The chemical problem posed by this N-acetylmuramoyl-L-alanine amidase from Bacteroidales was one of recognizing a mixed surface. Where a helix lay beside a set of strands, the target displayed tyrosine rings, leucines and threonines among charged side chains. A partner had to cover the nonpolar atoms while compensating any polar groups it deprived of water.

The target sequence was: MLRHNNCKIDTIMIHCTATPMGREVSRKELDRWHKAENFEPYVDGNGRETYAGYHLLVHLDGSYERLRPDEHRGQHCPQQNMNNRAVAISYVGGVDINNKPCDTRTEAQKRTLLTLVRTYRARYPDAQVIGHRDVPGVRKACPSFDAKREYAGV

The starting minibinder, of 67 residues, was: SDERKARKAMANVQLKYLDKLASRPKQLSKGMDVMDDIEKKYGDVSDDEKLDKIFDKILKKNGVKVN

Predicted starting complex, target first:
């Protein structure tokens, strides 16, 4: 499904998977979890469904993969109509071994996130860069670091 | 495992290209479109050396030096 009511992308939003430090998350696992939460899927031209609600996923080794096309609405933040307004970039991690919010980003993930944010800022020069927790009405620690401050000069 | 290797190889090439474009905002603004197109065309390639050669050719055609 395309973005609702011709909404423009005005936000680059950083998420985490809220999973323990050092524990990798595959696309298949994320898809299974988001399907279980009844997220609206993206359906490609071949009828294949993707329930994973982010646009991009950044793995522990710094590799990344496309989950949904940028022109398709996400399923990651209903508040403030963000599913229609944001490109959602999620990194694997975000809690410690005690399941407490923690900046678990590997150095490779930090480099990849910066490269992706810089790229999207060039594409959407008026877009804000924020973390999930910066959205009014969100009561989460996601993405477990201050993305708004970190990317303020990007 | 083979899927993971291919993803890592593709992402490494894509990130290298995006980093080289950082000083070229007009080209960088199209960066994700280029990355999506490369993945669509070459997404099953898991050979790092082959992907590097493909990436070098695409950058050369776009006037970007890669070293």
């Amino acid at each position: 499904m395309l973005r609702h009511n011709n909404c423009k992308i005005d936000t680059i939003m950083i998420h985490c998977t809220a999973t323990p430090m050092g524990r990798e998350v595959s696309r298949k696992e994320l898809d299974r979890w988001h399907k279980a939460e009844n997220f609206e899927p993206y359906v490609d031209g071949n009828g294949r469904e993707t329930y994973a609600g982010y646009h991009l996923l950044v793995h522990l080794d710094g590799s990344y993969e496309r989950l949904r096309p940028d022109e398709h609405r996400g399923q990651h933040c209903p508040q403030q109509n963000m599913n229609n307004r944001a490109v959602a970039i999620s990194y694997v991690g975000g809690v410690d071994i005690n399941n407490k919010p923690c900046d678990t980003r590997t150095e490779a993930q930090k480099r990849t996130l910066l490269t992706l944010v810089r790229t999207y800022r060039a594409r959407y020069p008026d877009a804000q860069v924020i973390g999930h927790r910066d959205v009014p009405g969100v009561r989460k620690a996601c993405p477990s670091f201050d993305a708004k401050r970190e990317y303020a000069g990007v | 495992s083979d899927e993971r290797k291919a993803r890592k190889a593709m992402a490494n090439v894509q990130l290298k290209y995006l980093d080289k474009l950082a000083s070229r905002p007009k080209q960088l603004s199209k960066g994700m479109d280029v990355m999506d197109d490369i993945e669509k065309k070459y997404g099953d390639v898991s050979d790092d050396e082959k992907l590097d050669k493909i990436f070098d050719k695409i950058l050369k055609k776009n006037g970007v030096k890669v070293n």

All structures and effects described here came from computation, and none from experiment.

The binder's first helix initially lay against the target's strand residues Ser63 to Glu65 and helix residues Thr112 and Thr115. Its second helix ran past the target's Arg118 to Arg123 and also reached Tyr64 and Arg66. Each design was compared with the parent sequence, meaning the best obtained up to that point.

The first design had lysine in place of the binder's Leu28, which had rested against the target's Arg118, Thr119 and Ala122. It would seem that the substitution left predicted affinity far lower. No reliable binding arrangement emerged. Presumably a flexible, charged side chain was a poor replacement for a compact hydrocarbon on this stretch of helix.

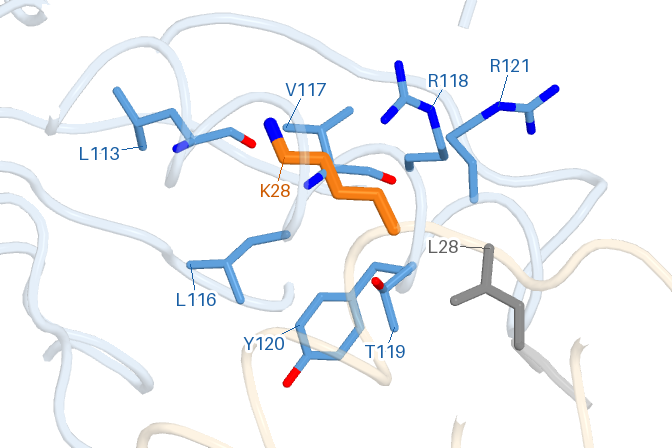
Lysine in place of Leu28, overlaid on the parent pose near the target's Arg118, Thr119 and Tyr120, with the old side chain gray, the new one orange and target residues blue. The close-ups each come from a single predicted structure, whose polar contacts are dashed; some don't hold up in repeat predictions, and the text doesn't count them.

The next design combined arginine in place of Asp19, which had hydrogen-bonded to the target's Thr115, with glutamate in place of the same Leu28. The pair appeared severely detrimental to modelled binding, and the complex could not be placed with confidence. The blame could not be divided, although the result suggested that position 28 welcomed neither sign of charge.

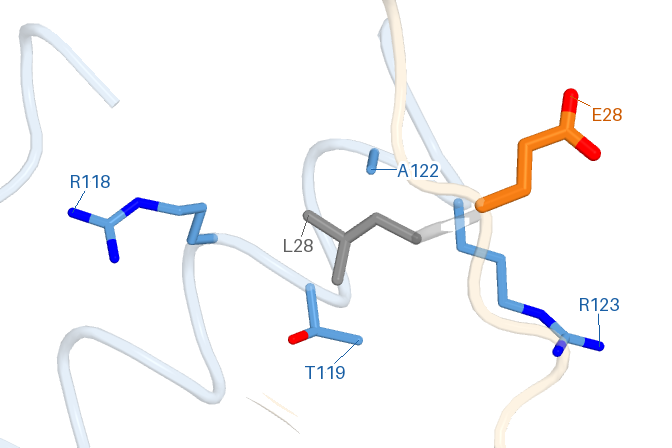
Glutamate in place of Leu28, overlaid on the parent pose beside the target's Arg118, Thr119, Ala122 and Arg123.

Methionine in place of Lys8 was then tried with valine in place of Met32. The lysine had only grazed the target's Asp61 and Ser63, whereas Met32 had nestled among Tyr64, Thr119 and Tyr120. Predicted affinity was greatly diminished versus the parent sequence, and the pose was uncertain. Valine, short and a poor helix former, may have failed to fill that hollow, but it was not tested alone.

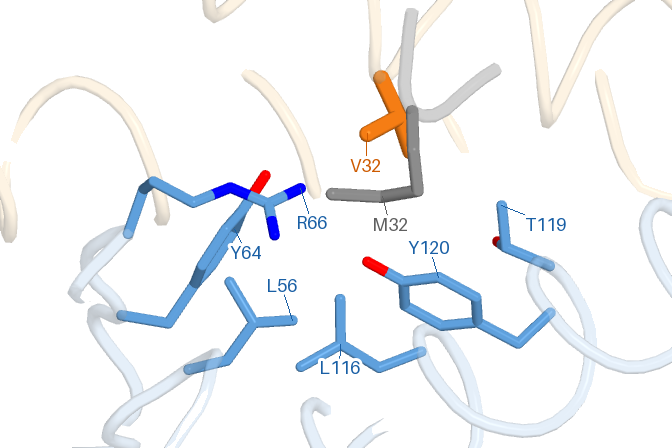
Valine in place of Met32, overlaid on the parent pose among the target's Tyr64, Leu116, Thr119 and Tyr120.

In the binder's third helix, glutamate was put in place of Asp48, which had no lasting contact with the target. This seemed to leave computed affinity higher, and the design became the parent sequence. Glutamate made no steady contact either, so the interface offered no explanation. Its greater preference for helices may have helped the binder's fold.

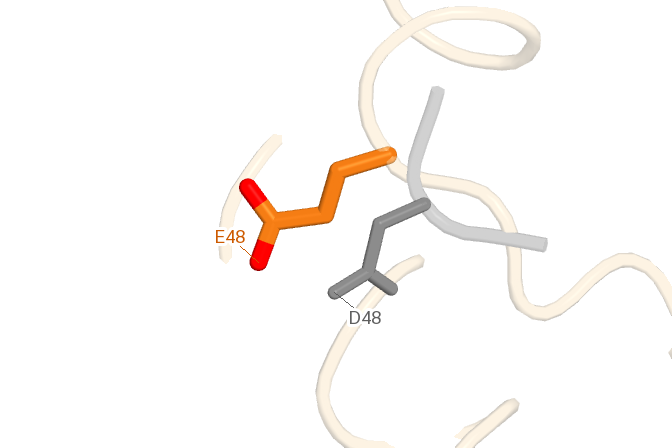
Glutamate in place of Asp48, with no target residue near enough to draw.

Asparagine in place of Leu15 altered a first-helix residue that had packed against the target's Tyr64, Thr112 and Thr115. The substitution appeared detrimental to predicted binding and was dropped. Asparagine hydrogen-bonded to the backbone of the target's Asp61, while neighboring contacts rearranged around Tyr64. The new polar bond probably did not repay the loss of leucine's nonpolar surface.

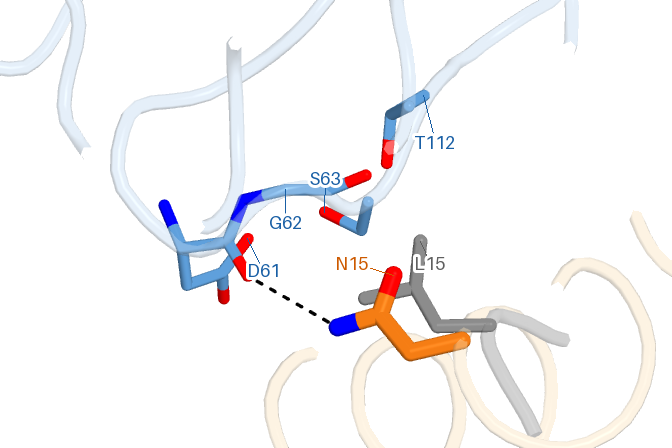
Asparagine in place of Leu15 near the target's Asp61, Gly62, Ser63 and Thr112, with the parent overlaid on the new pose.

Another design paired lysine in place of Arg7 with glutamate in place of Asp19, the partner of the target's Thr115. The arginine had touched the target's His59, hydrogen-bonded to Ser63 and formed a salt bridge with Glu65. Modelled affinity fell far below that of the parent sequence. Glu19 still touched Thr115 and gained a salt bridge with the target's Arg111, but Lys7 lay near the target's Arg27 and Arg48. Repulsion and the loss of arginine's contacts may have outweighed that gain, even though both substitutions conserved charge.

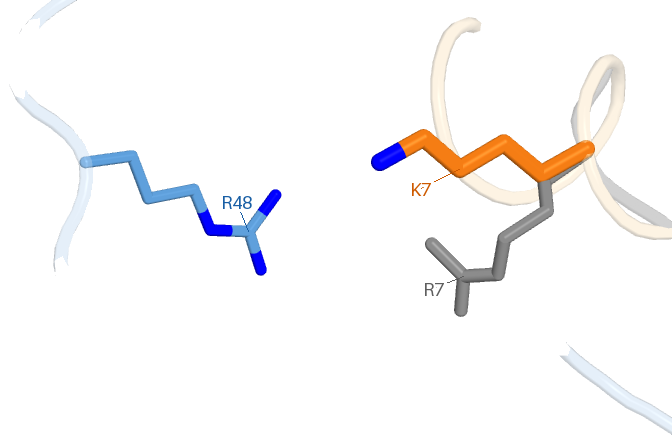
Lysine in place of Arg7 near the target's Arg48, with the parent overlaid on the new pose.

Lysine in place of Asp19 was next accompanied by phenylalanine in place of Asp33. These aspartates had supplied, respectively, the hydrogen bond to the target's Thr115 and a salt bridge to its Arg123. Together the substitutions seemed to leave predicted affinity much lower, with no dependable pose. Removing two acids and adding a base plausibly ill suited an arginine-rich surface, though either substitution might have dominated.

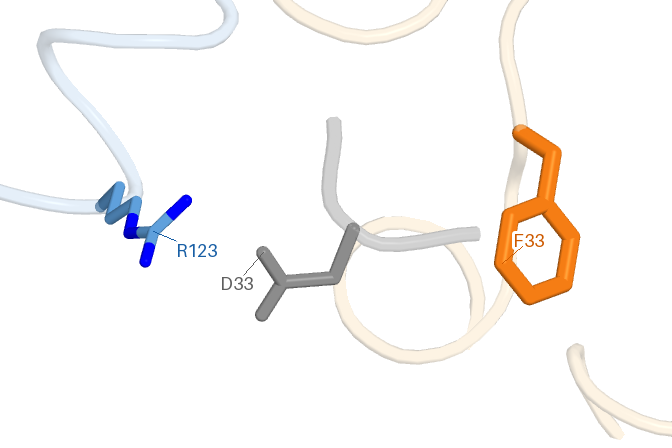
Phenylalanine in place of Asp33, overlaid on the parent pose beside the target's Arg123.

Tryptophan in place of Asp36 removed the second helix's salt bridge to the target's Arg66. It appeared inconsequential for computed binding, and the parent sequence was kept. The indole lay against Arg66, and the binder's Leu18 picked up contact with the target's Thr119. Aromatic rings associate favorably with arginine, so one interaction may have stood in for the other.

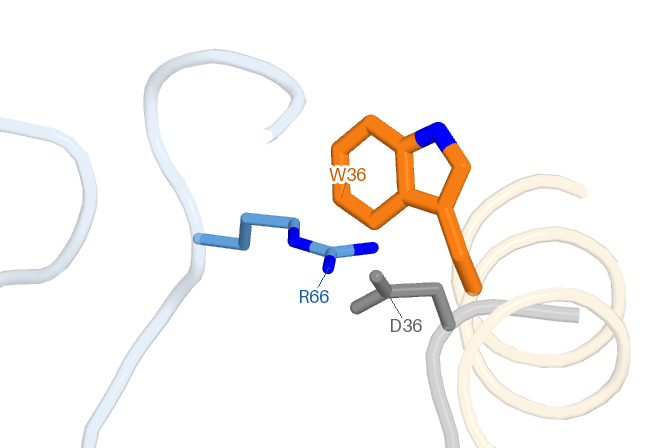
Tryptophan in place of Asp36 beside the target's Arg66.

The following design had lysine in place of Gln14 and phenylalanine in place of Met32. The glutamine had hydrogen-bonded to the target's Tyr64, and in this parent the methionine touched Leu116, Thr119 and Tyr120. Predicted affinity was roughly retained, and the pair was not adopted. Lys14 touched Tyr64 without the hydrogen bond, and the binder's Ala11 lost contact with that residue. Phe32 kept methionine's partners and also reached the target's Leu56. Both substitutions may have been tolerated, or a gain may have masked a loss.

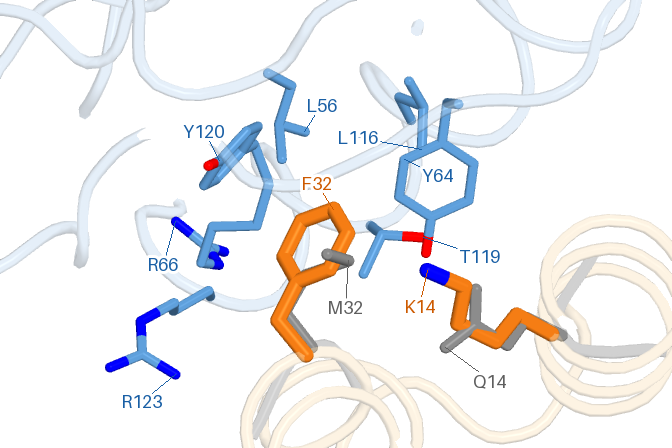
Phenylalanine in place of Met32 and lysine in place of Gln14, with the target's Leu56, Tyr64, Leu116, Thr119 and Tyr120.

Lysine in place of Leu28 returned, now with threonine in place of Ser29. Both original residues had touched the target's Ala122, and the leucine also Thr119. It would seem that the pair left expected affinity far lower, and no trustworthy complex was obtained. Since the lysine had done as much alone, little could be learned about the threonine.

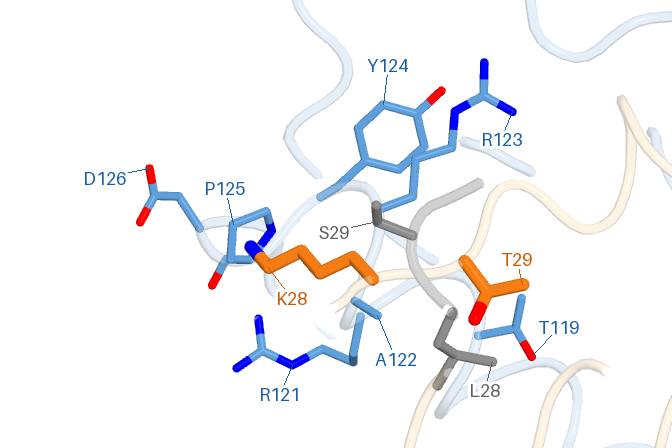
Lysine in place of Leu28 and threonine in place of Ser29, overlaid on the parent pose near the target's Thr119, Ala122 and Arg123.

Lysine in place of Arg24 changed a loop residue between the binder's first two helices that had no persistent target contact. The substitution appeared beneficial to predicted binding and joined Glu48 in the parent sequence. The lysine likewise stayed clear of the target, leaving the gain unexplained.

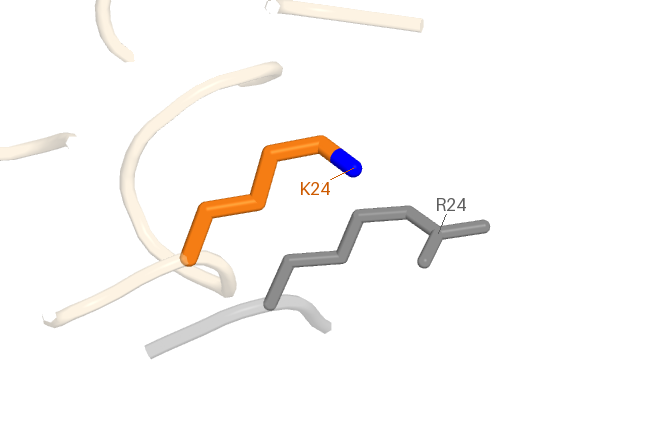
Lysine in place of Arg24, with no target residue within drawing range.

Glutamate in place of Gln14 exchanged an amide for an acid where the binder both touched and hydrogen-bonded to the target's Tyr64. Computed affinity was diminished versus the parent sequence. Both interactions survived, and the binder's Leu28 gained contact with the target's Thr119, so the contacts did not account for the decline. The cost of partly desolvating a carboxylate was one possibility.

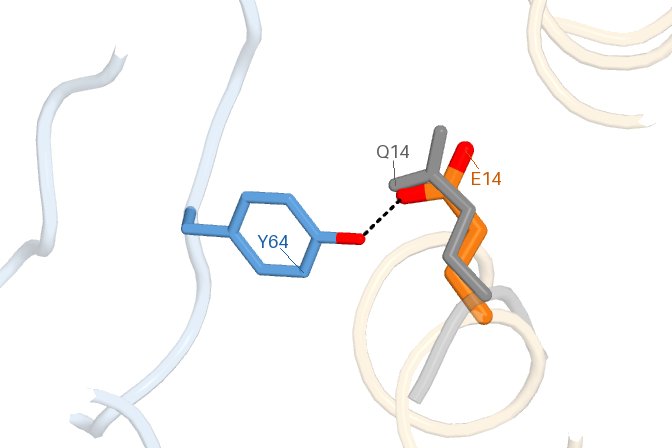
Glutamate in place of Gln14 beside the target's Tyr64.

Lysine was then put in place of Ser29, which in this parent hydrogen-bonded to the target's Arg123. This seemed to leave predicted affinity about where it was, and serine was kept. The lysine lay against Arg123 without the hydrogen bond, bringing like charges together. Perhaps water screened the repulsion at this edge of the site.

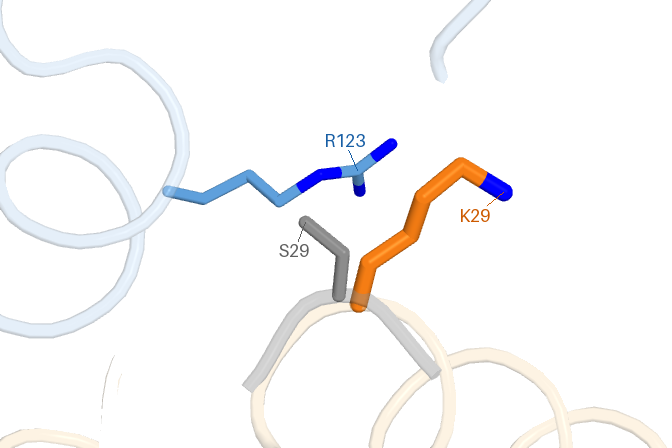
Lysine in place of Ser29 beside the target's Arg123.

Tyrosine in place of Leu28 introduced a ring where the leucine was now touching the target's Ala122 and Arg123. It appeared strongly detrimental to modelled binding. The binder adopted a different pose, with the tyrosine against the target's Gly62 and Ser63 and hydrogen-bonded to the Gly62 backbone. Like lysine and glutamate, tyrosine ends in a polar group and differs from leucine in shape, and either feature may have disfavored the original seat.

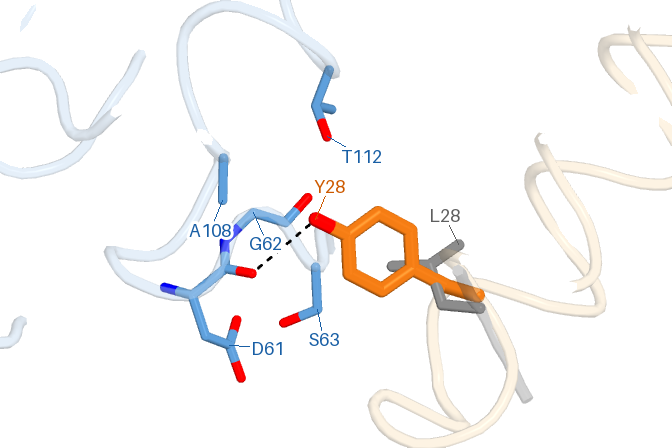
Tyrosine in place of Leu28 near the target's Asp61, Gly62 and Ser63, with the parent overlaid on the new pose.

Phenylalanine in place of Leu18 was combined with asparagine in place of Glu39. The leucine had only brushed the target's Tyr64, Thr115, Leu116 and Thr119, while the glutamate had hydrogen-bonded to the backbone of Arg66. Predicted affinity improved over the parent sequence, and both substitutions were carried forward. Phe18 packed against the target's Tyr64, Thr112, Thr115 and Leu116, whereas Asn39 held no steady contact. As the pose shifted, the binder's Arg7 lost its partners, its Lys8 formed a salt bridge with Asp61, its Gln14 bonded to the Tyr64 backbone and its Leu15 met Gly62. The larger ring probably filled space that leucine had left open, although its contribution was not isolated.

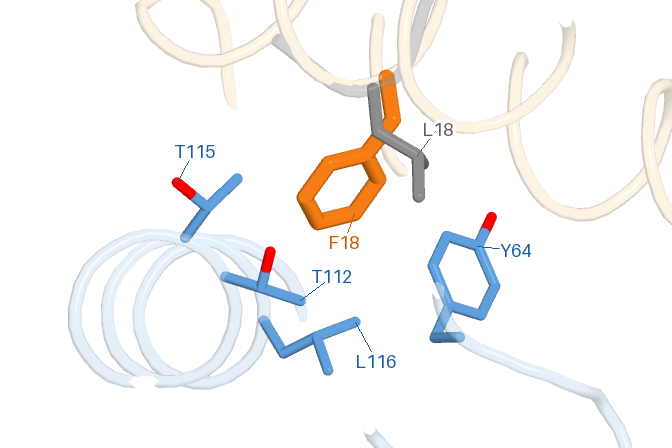
Phenylalanine in place of Leu18 among the target's Tyr64, Thr112, Thr115 and Leu116, with the parent overlaid on the new pose.

A further design had methionine in place of Gln14, the residue bonded to the target's Tyr64 backbone, and leucine in place of Val66, a binder loop residue without steady target contact. The pair seemed to leave computed affinity much lower. Met14 touched Tyr64 but lacked the hydrogen bond, and Leu66 remained disengaged. The pose moved, costing the binder's Lys8 its salt bridge and its Leu15 the contacts with Gly62 and Ser63, although Arg7 regained the target's Glu65. The glutamine may have helped hold this pose, but an effect of Leu66 could not be excluded.

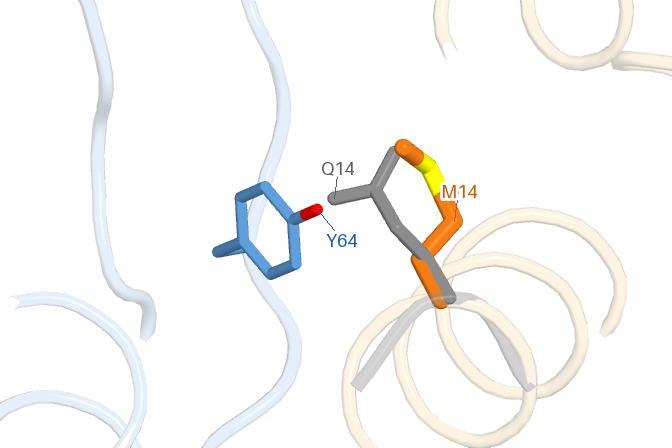
Methionine in place of Gln14 beside the target's Tyr64, with the parent overlaid on the new pose.

The best design overall carried Phe18, Lys24, Asn39 and Glu48. Its interface was modelled with confidence, and its predicted binding far surpassed that of the starting binder.

Its sequence was: SDERKARKAMANVQLKYFDKLASKPKQLSKGMDVMDDINKKYGDVSDEEKLDKIFDKILKKNGVKVN

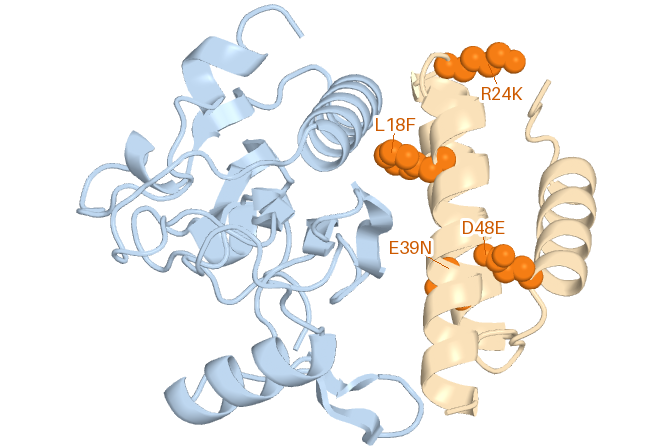
The final complex, with the target pale blue, the binder pale orange and the side chains differing from the start as orange spheres.

Taken together, the predictions favored a nonpolar center on the binder's first two helices. This comprised phenylalanine at 18 against the target's Tyr64, Thr112, Thr115 and Leu116, leucine at 15 against Gly62 and Ser63, leucine at 28 against Thr119, and methionine, or possibly phenylalanine, at 32 near Tyr64 and Leu116. Around it they favored matched polar partners: the binder's Gln14 for the target's Tyr64 backbone, Lys8 for Asp61, and Asp33 for Arg123. The binder's Ser29 and Asp36, facing the target's Arg123 and Arg66, were more forgiving, accepting lysine and tryptophan respectively. The clearest things to avoid were lysine or tyrosine at binder position 28, asparagine at 15 and glutamate at 14. Glutamate at 28, valine at 32, methionine at 14 and the loss of Asp19 or Asp33 also warranted caution, though each had been seen only alongside another substitution.